The target is an acyl carrier protein from an unclassified member of the Acidobacteriota, and the sequence used may be only one domain of it. The site is a mainly helical surface with neighbouring loops, where hydrophobic side chains lie among charged ones. The binder is a 125-residue nanobody, numbered sequentially along its chain rather than by an antibody scheme. All structures and binding effects here are computed, not measured, and may be mistaken.

Target sequence: MSLEEKVIEAVAKVAKRKTGEVRLESSFDDLGMDSLDRVCLLFELEQAFDISIPETEAQGIQTVQDIITRLGPHLAPQGGAGRSS

Starting nanobody: QVQLQESGGGLVQAGGSLRLSCAASGRTSDIAILGWFRQAPGKEREFVAAIRVINGRTKYVDSVKGRFTISRDNSKNTVYLEMNSLKPEDTAVYYCGAPTSRYDSKGLESFFSYWGQGTQVTVSS

The predicted pose of the binder on its target:
């Protein structure tokens, strides 16, 4: 399952929506997510990806795409240092 | 489903301490997290602290780190918020909230939010 698919499933679960109703551009406000929903989402993402996400890293996240963009380094860590330079 | 009841609020002087309790009843096995939130007059409800039921992981808003401690009694469906070094800006109605997971008839998991009625905390200067 792709990173995007896992994030969409988590958001849909918390927002009480079908996965097809959640898009990368969907905002949490438009999905009707309150402050409890957003804390719940943070814990769901941590469990789904087996990571720890600081509360400060979650600030300013308003859309599903923001999760991918802002938290991506935490959600899909590098498997190795394979870049040459 | 789930009923949440807060207690322990009151009037306290700045620098003082209070301990809030949140007792959960009903279908409590579906509770994934228990959290404390607060709402001052004219403001949005803000996150204070939460605990993950399955592993005890905690999270806090920065303004309360080092002063507030969330804990859970595993033998009871009760979560506590120990509030120390209280400041006038901590004055608010404190709510406990719990998202619970349920599976629909097709096996899809969804979360449903339950809130208590709130307990007033007033910190006088």
């Amino acid at each position: 399952m792709s990173l995007e698919e896992k994030v969409i499933e988590a958001v849909a679960k918390v927002a009480k929506r079908k996965t097809g109703e959640v898009r990368l551009e969907s905002s949490f406000d438009d999905l009707g997510m309150d402050s409890l929903d957003r804390v719940c989402l943070l814990f769901e993402l941590e469990q789904a990806f087996d990571i720890s996400i600081p509360e400060t890293e979650a600030q300013g996240i308003q859309t599903v795409q923001d999760i991918i963009t802002r938290l991506g380094p935490h959600l899909a860590p590098q498997g190795g240092a394979g870049r040459s330079s | 489903q789930v009923q949440l009841q807060e207690s322990g609020g009151g009037l306290v002087q700045a620098g003082g301490s209070l301990r809030l309790s949140c007792a959960a009843s009903g279908r409590t096995s579906d509770i994934a997290i228990l959290g404390w939130f607060r709402q001052a007059p004219g403001k949005e409800r803000e996150f204070v602290a939460a605990i993950r039921v399955i592993n005890g992981r905690t999270k806090y808003v920065d303004s309360v780190k080092g002063r507030f401690t969330i804990s859970r009694d595993n033998s009871k469906n009760t979560v506590y918020l120990e509030m120390n070094s209280l400041k006038p800006e901590d004055t608010a109605v404190y709510y406990c909230g719990a998202p619970t997971s349920r599976y629909d008839s097709k096996g899809l998991e969804s979360f449903f939010s339950y809130w208590g009625q709130g307990t007033q905390v007033t910190v006088s200067s």

At the start, the nanobody's Ile33, Phe37, Phe47, Ala50, Pro99 and Trp115 cover the target's Ser35, Leu36, Val39, Cys40 and Phe43. From CDR2, Arg52 pairs with the target's Glu44, while Arg57 and Lys59 pair with Glu46. From CDR3, Glu109 and Phe111 meet the target's Lys13. Each round edits the best design so far, and edited positions always belong to the binder.

In round 1, the binder with phenylalanine in place of Arg52 and alanine in place of Ser110 is predicted to be a weaker hit than the starting design. Arg52 lies against the target's Phe43, forms a salt bridge with Glu44, and hydrogen-bonds to Gln47 and the Phe43 backbone. Ser110, in CDR3, has no lasting contact. Phenylalanine cannot supply those polar links, but the variant has no reliable placement and the edits cannot be separated. Both are dropped.

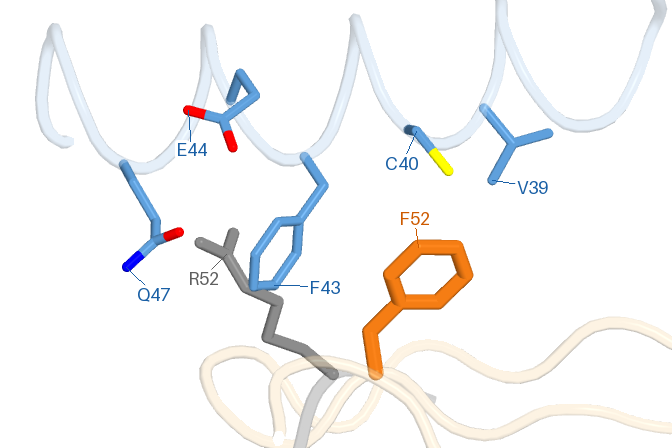
Phenylalanine in place of Arg52 near the target's Phe43, Glu44 and Gln47, with the old side chain gray, the new one orange and target residues blue. Here and below, any dashes link polar atoms that lie close in one sampled model; the text goes by what most predictions agree on, which may be fewer bonds.

In round 2, serine in place of Phe112, applied to CDR3, yields a tighter predicted binder. The phenylalanine only grazes the target's Lys16, and the serine only grazes Asp34, but the binder's neighbouring Ser113 gains a hydrogen bond to Asp34. Removing a bulky, little-used ring may let the loop settle against that acid. Ser112 is carried forward.

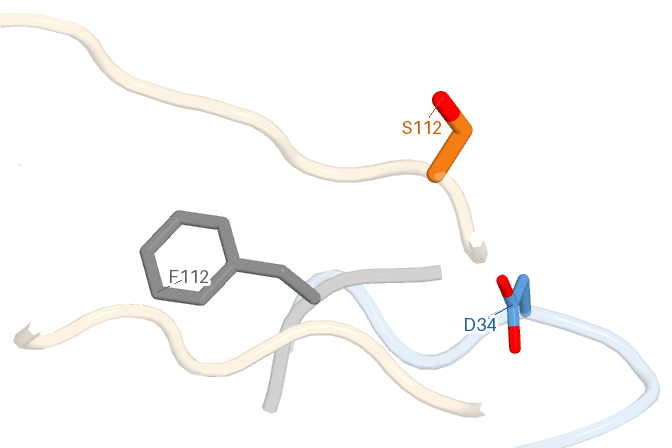
Serine in place of Phe112 beside the target's Asp34, with the old binder laid onto the new pose.

Were the binder to take on valine in place of both Ile33 and Thr100, as in round 3, predicted binding would be about the same. In CDR1, Val33 rests on the target's Cys40 and Phe43 just as the larger isoleucine does. In CDR3, position 100 loses its backbone hydrogen bond to the target's Lys16, with no evident net cost. The pair is not kept.

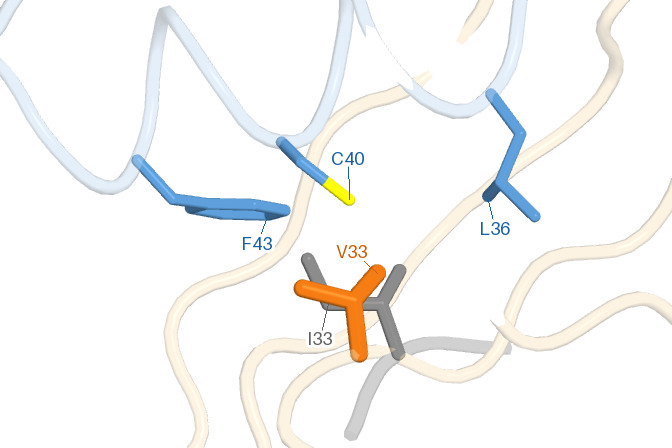
Valine in place of Ile33, with the target's Leu36, Cys40 and Phe43.

In round 4, the binder with valine in place of Ile33 and aspartate in place of Arg52 is a stronger predicted hit than the best design so far. Val33 again preserves the packing. Asp52 stays against the target's Phe43 but gives up the salt bridge to Glu44 and the hydrogen bond to Gln47. These contacts do not explain the gain, and neither edit is tested alone. Both are carried forward.

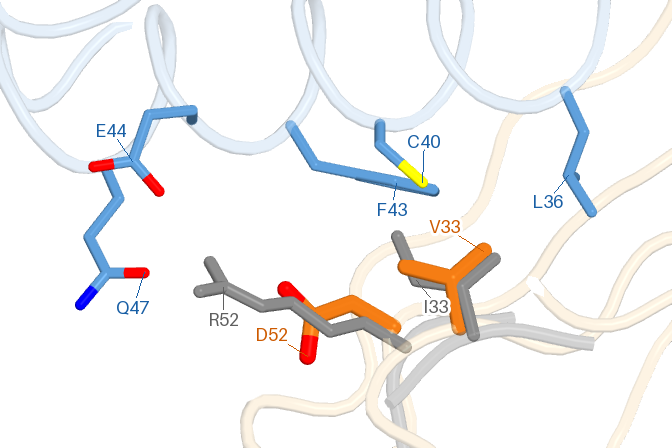
Aspartate in place of Arg52 and valine in place of Ile33, with the target's Leu36, Cys40, Phe43, Glu44 and Gln47.

In round 5, asparagine in place of Asp52 and alanine in place of Ser113 yield a looser predicted binder. Asn52 still lies on the target's Phe43, whereas Ala113 loses the hydrogen bond to Asp34 and merely brushes Leu36. Either the missing hydroxyl or the missing charge could be responsible, and both edits are discarded.

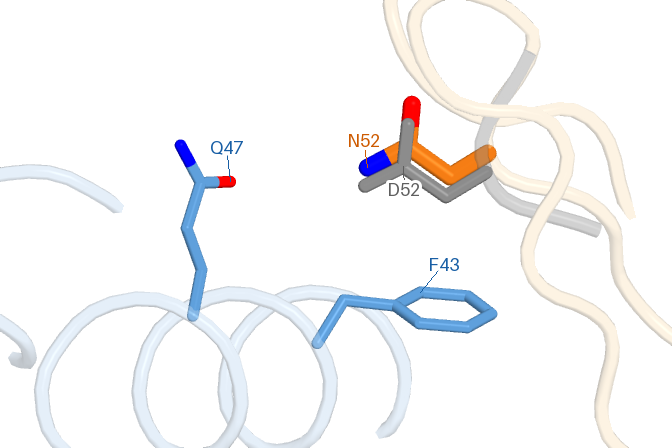
Asparagine in place of Asp52, with the target's Phe43 and Gln47.

Were the binder to take on phenylalanine in place of Ile51 and lysine in place of Ser113, as in round 6, the predicted result would be a loss of binding. Position 51, in CDR2, hardly reaches the target's Phe43 with either side chain. Lys113 replaces a hydrogen bond with salt bridges to the target's Asp34 and Asp37, and packs against Leu36. The pose moves, however: the binder's Arg57 and Asp62 find the target's Ser52 and Gln59, but Val33 leaves Cys40 and Arg57 leaves Phe43. The new contacts apparently do not repay the rearrangement, and neither edit stays.

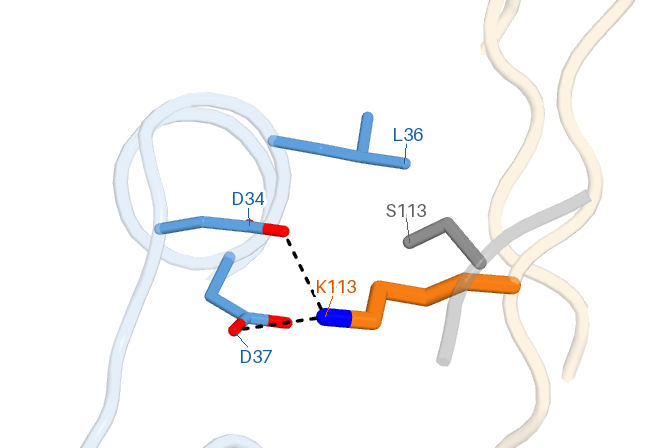
Lysine in place of Ser113 near the target's Asp34, Leu36 and Asp37, with the old binder laid onto the new pose.

In round 7, the binder with glutamine in place of Val33 and tyrosine in place of Arg102 is expected to be a weaker hit. Position 33 still meets the target's Cys40 and Phe43, and position 102, in CDR3, still meets Lys16. A polar amide may suit the hydrophobic patch poorly, but the unchanged contacts cannot settle the cause. Both edits are dropped.

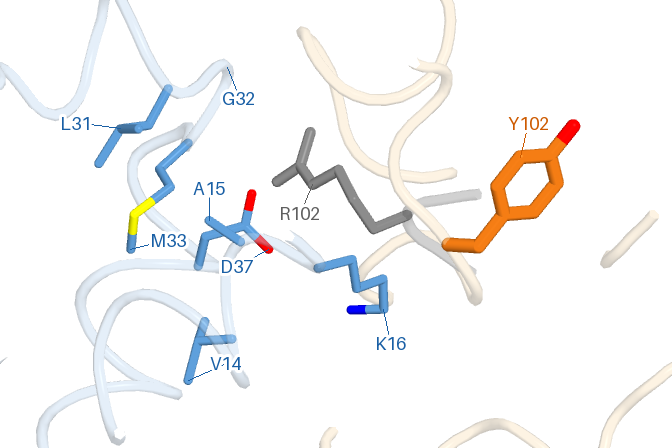
Tyrosine in place of Arg102, with target residues including Val14, Lys16 and Asp37.

In round 8, isoleucine in place of Ala98 and leucine in place of Phe111, both in CDR3, yield a looser binder in the prediction. The larger residue at 98 remains at the fringe of the target's Leu36, and position 111 goes from skimming Asp34 to having no stable partner. Such marginal contacts say little about the loss. The pair is set aside.

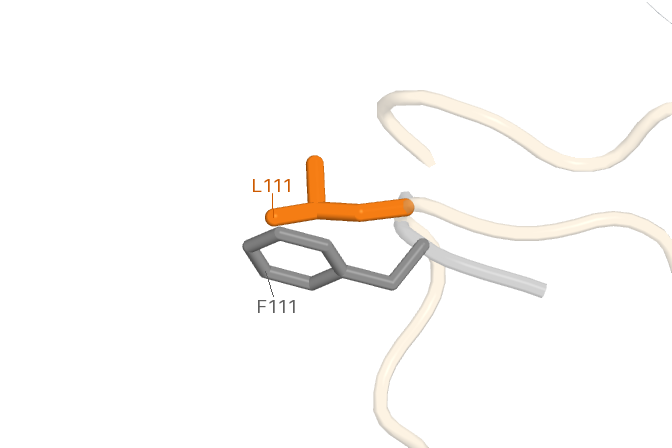
Leucine in place of Phe111, with no target residue close enough to be drawn.

Were the binder to take on tyrosine in place of Arg57, as in round 9, predicted binding would fall. The arginine forms salt bridges with the target's Glu46 and Asp50 and a hydrogen bond to the backbone of the target's Ile51. Tyrosine keeps the packing on Phe43 and Glu46 and hydrogen-bonds to Glu46, but loses the other links. This lone edit suggests that the acidic edge prefers a positive charge, so Arg57 stays.

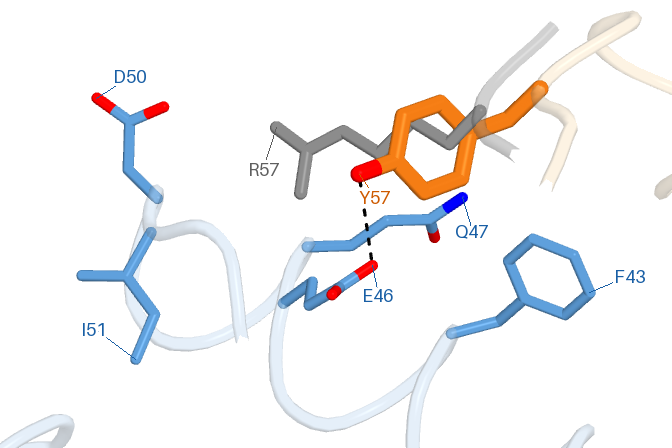
Tyrosine in place of Arg57, with the target's Phe43, Glu46, Gln47, Asp50 and Ile51.

In round 10, the binder with proline in place of Lys59 is predicted to be a far weaker hit. The lysine lies along the target's Leu42 and Phe43, pairs with Glu46 and hydrogen-bonds to the Ile53 backbone. Proline has neither the reach nor the charge and may also distort the strand. The variant finds no dependable pose, and Lys59 is retained.

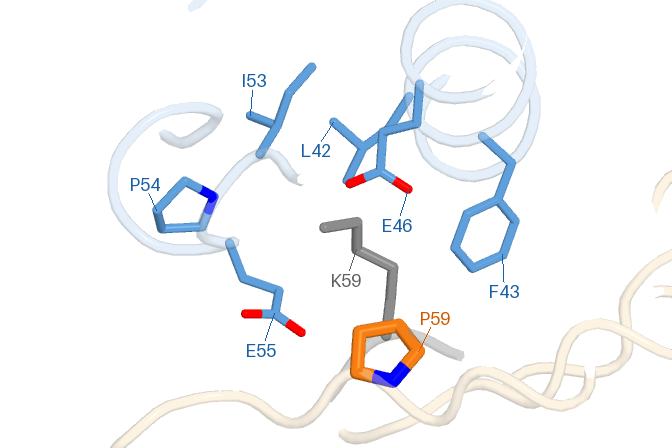
Proline in place of Lys59, with target residues including Leu42, Phe43, Glu46 and Ile53.

In round 11, glutamine in place of Thr58 yields a binder predicted to match the best design so far. Although it sits between Arg57 and Lys59 in CDR2, this position only just reaches the target's Phe43 before and after, which probably explains its tolerance. The edit is not adopted.

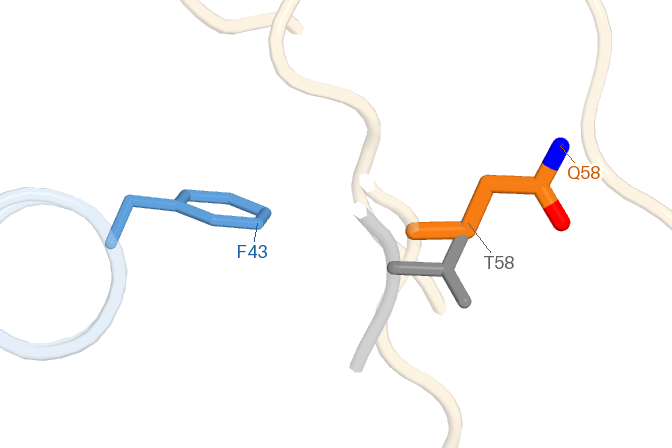
Glutamine in place of Thr58, with the target's Phe43.

Were the binder to take on isoleucine in place of Asp52 and aspartate in place of Asn55, as in round 12, the predicted result would be a large loss of binding. Asp52 sits against the target's Phe43 and Asn55 lightly touches Gln47, but the variant cannot be placed with confidence. A branched side chain might disturb CDR2, or the relocated charge might suit this acidic region poorly. Neither edit is kept.

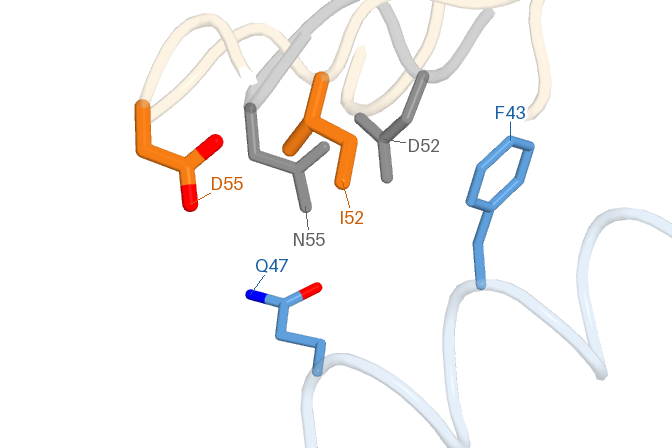
Isoleucine in place of Asp52 and aspartate in place of Asn55, with the target's Phe43 and Gln47.

In round 13, the binder with leucine in place of Tyr103 is a comparable predicted hit. This CDR3 tyrosine hydrogen-bonds to the backbone of the target's Lys16, while leucine makes no persistent contact. The bond seems to contribute little, and the design stays as it is.

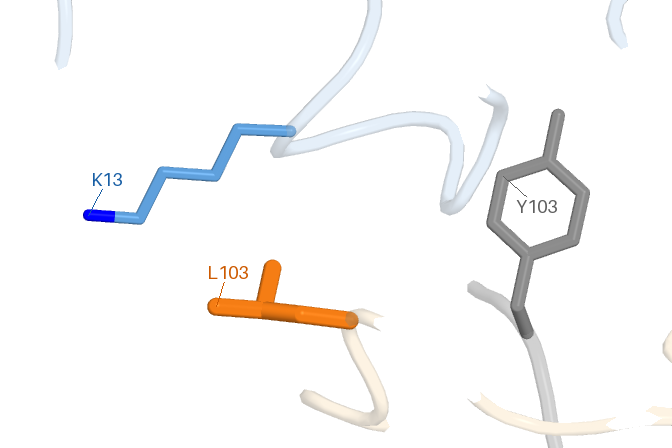
Leucine in place of Tyr103 with the target's Lys13, the old binder laid onto the new pose.

In round 14, isoleucine in place of Pro99 and leucine in place of Phe111 yield a far tighter predicted binder. Ile99 covers the target's Leu36 and Cys40 as proline does, while position 111 moves from the fringe of Asp34 to pack on Lys13 and Val14. The pose shifts, bringing the binder's Ala50 onto Val39 and Glu109 into a salt bridge with Lys13. In exchange, Val33 leaves Cys40, Arg57 leaves Phe43 and Ser113 leaves Asp34. Leu111 has no such partners in round 8, so replacing the rigid proline may let CDR3 seat it, though Ile99 is never tested alone. Both edits are carried forward.

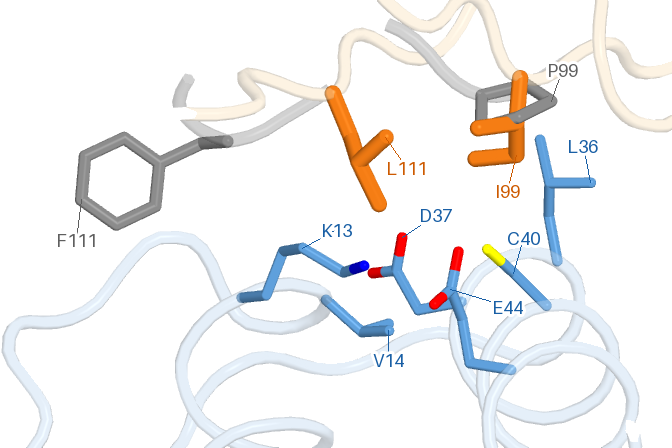
Leucine in place of Phe111 and isoleucine in place of Pro99 near the target's Lys13, Val14, Leu36 and Cys40, with the old binder laid onto the new pose.

Were the binder to take on tyrosine in place of Lys59 and valine in place of Leu111, as in round 15, predicted binding would drop sharply. Tyrosine cannot reproduce the salt bridge to the target's Glu46, and valine may be too short for Lys13 and Val14. No trustworthy pose emerges, so these are inferences, although the first agrees with round 10. Both edits are rejected.

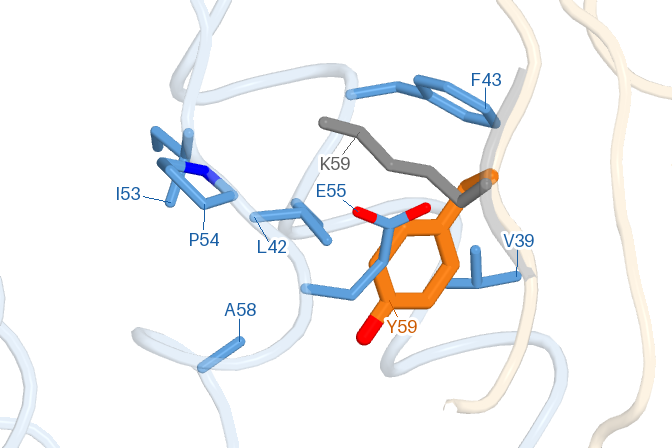
Tyrosine in place of Lys59 near the target's Leu42, Phe43, Ile53 and Glu55, with the variant laid onto the earlier design's pose.

In round 16, the binder with tryptophan in place of Gly97 and valine in place of Ala98 is predicted to be a much weaker hit. The two small residues at the base of CDR3 barely reach the target's Leu36, and the bulkier variant has no convincing pose. Crowding of the loop or interface is a plausible cause. Neither edit stays.

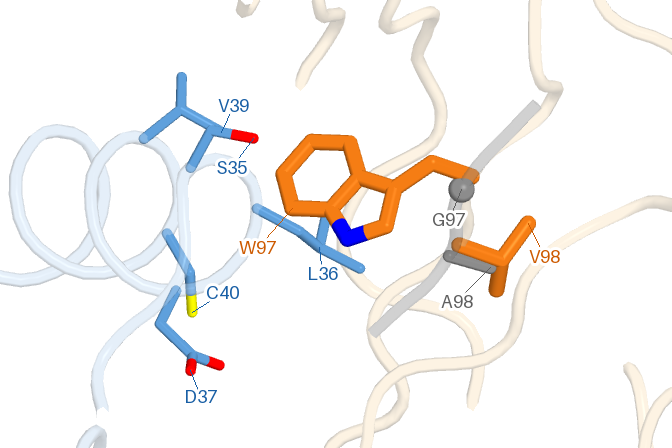
Tryptophan in place of Gly97 and valine in place of Ala98 near the target's Ser35, Leu36 and Val39, with the variant laid onto the earlier design's pose.

In round 17, alanine in place of Ser113 yields a binder with equivalent predicted binding. In this pose the serine hydrogen-bonds to the target's Asp37, and alanine only brushes Leu36. That bond appears dispensable, which does not settle round 5, where the partner is Asp34. The edit is not adopted.

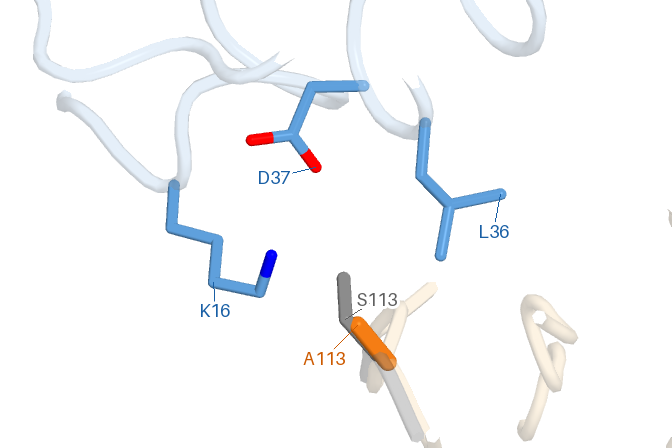
Alanine in place of Ser113, with the target's Lys16, Leu36 and Asp37.

The best design overall comes from round 14 and carries Val33, Asp52, Ile99, Leu111 and Ser112. It is predicted to bind far better than the starting nanobody, with a confidently modelled interface.

Final nanobody: QVQLQESGGGLVQAGGSLRLSCAASGRTSDIAVLGWFRQAPGKEREFVAAIDVINGRTKYVDSVKGRFTISRDNSKNTVYLEMNSLKPEDTAVYYCGAITSRYDSKGLESLSSYWGQGTQVTVSS

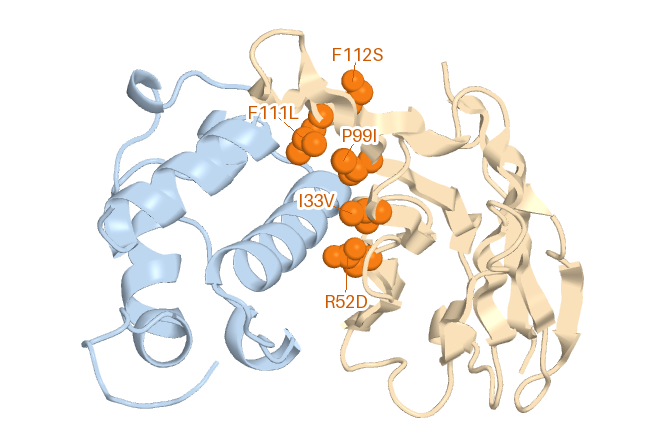
The whole final complex, with the target pale blue, the binder pale orange and the side chains that differ from the start as orange spheres.

The predictions favor hydrophobic cover for the target's Leu36, Val39, Cys40 and Phe43, supplied by the binder's Val33, Phe37, Phe47, Ala50, Ile99 and Trp115. Beside it they favor long, positive side chains at binder positions 57 and 59, facing the target's Glu46 and nearby backbone, while the binder's Tyr60 and Lys65 engage Glu55. In CDR3 they favor Ile99 together with Leu111, which joins Glu109 at the target's Lys13, and a small serine at 112. Aspartate appears at 52 in the best design, though its own contribution is unresolved. Positions 58, 103 and, in the final pose, 113 tolerate the single edits tried. The predictions argue against removing the charge at 57 or 59 and, less directly because the edits come in pairs, against bulk at 97 and 98, hydrophobic residues at 52 and glutamine at 33. They also warn against counting a new salt bridge as a gain before checking what happens to the rest of the interface.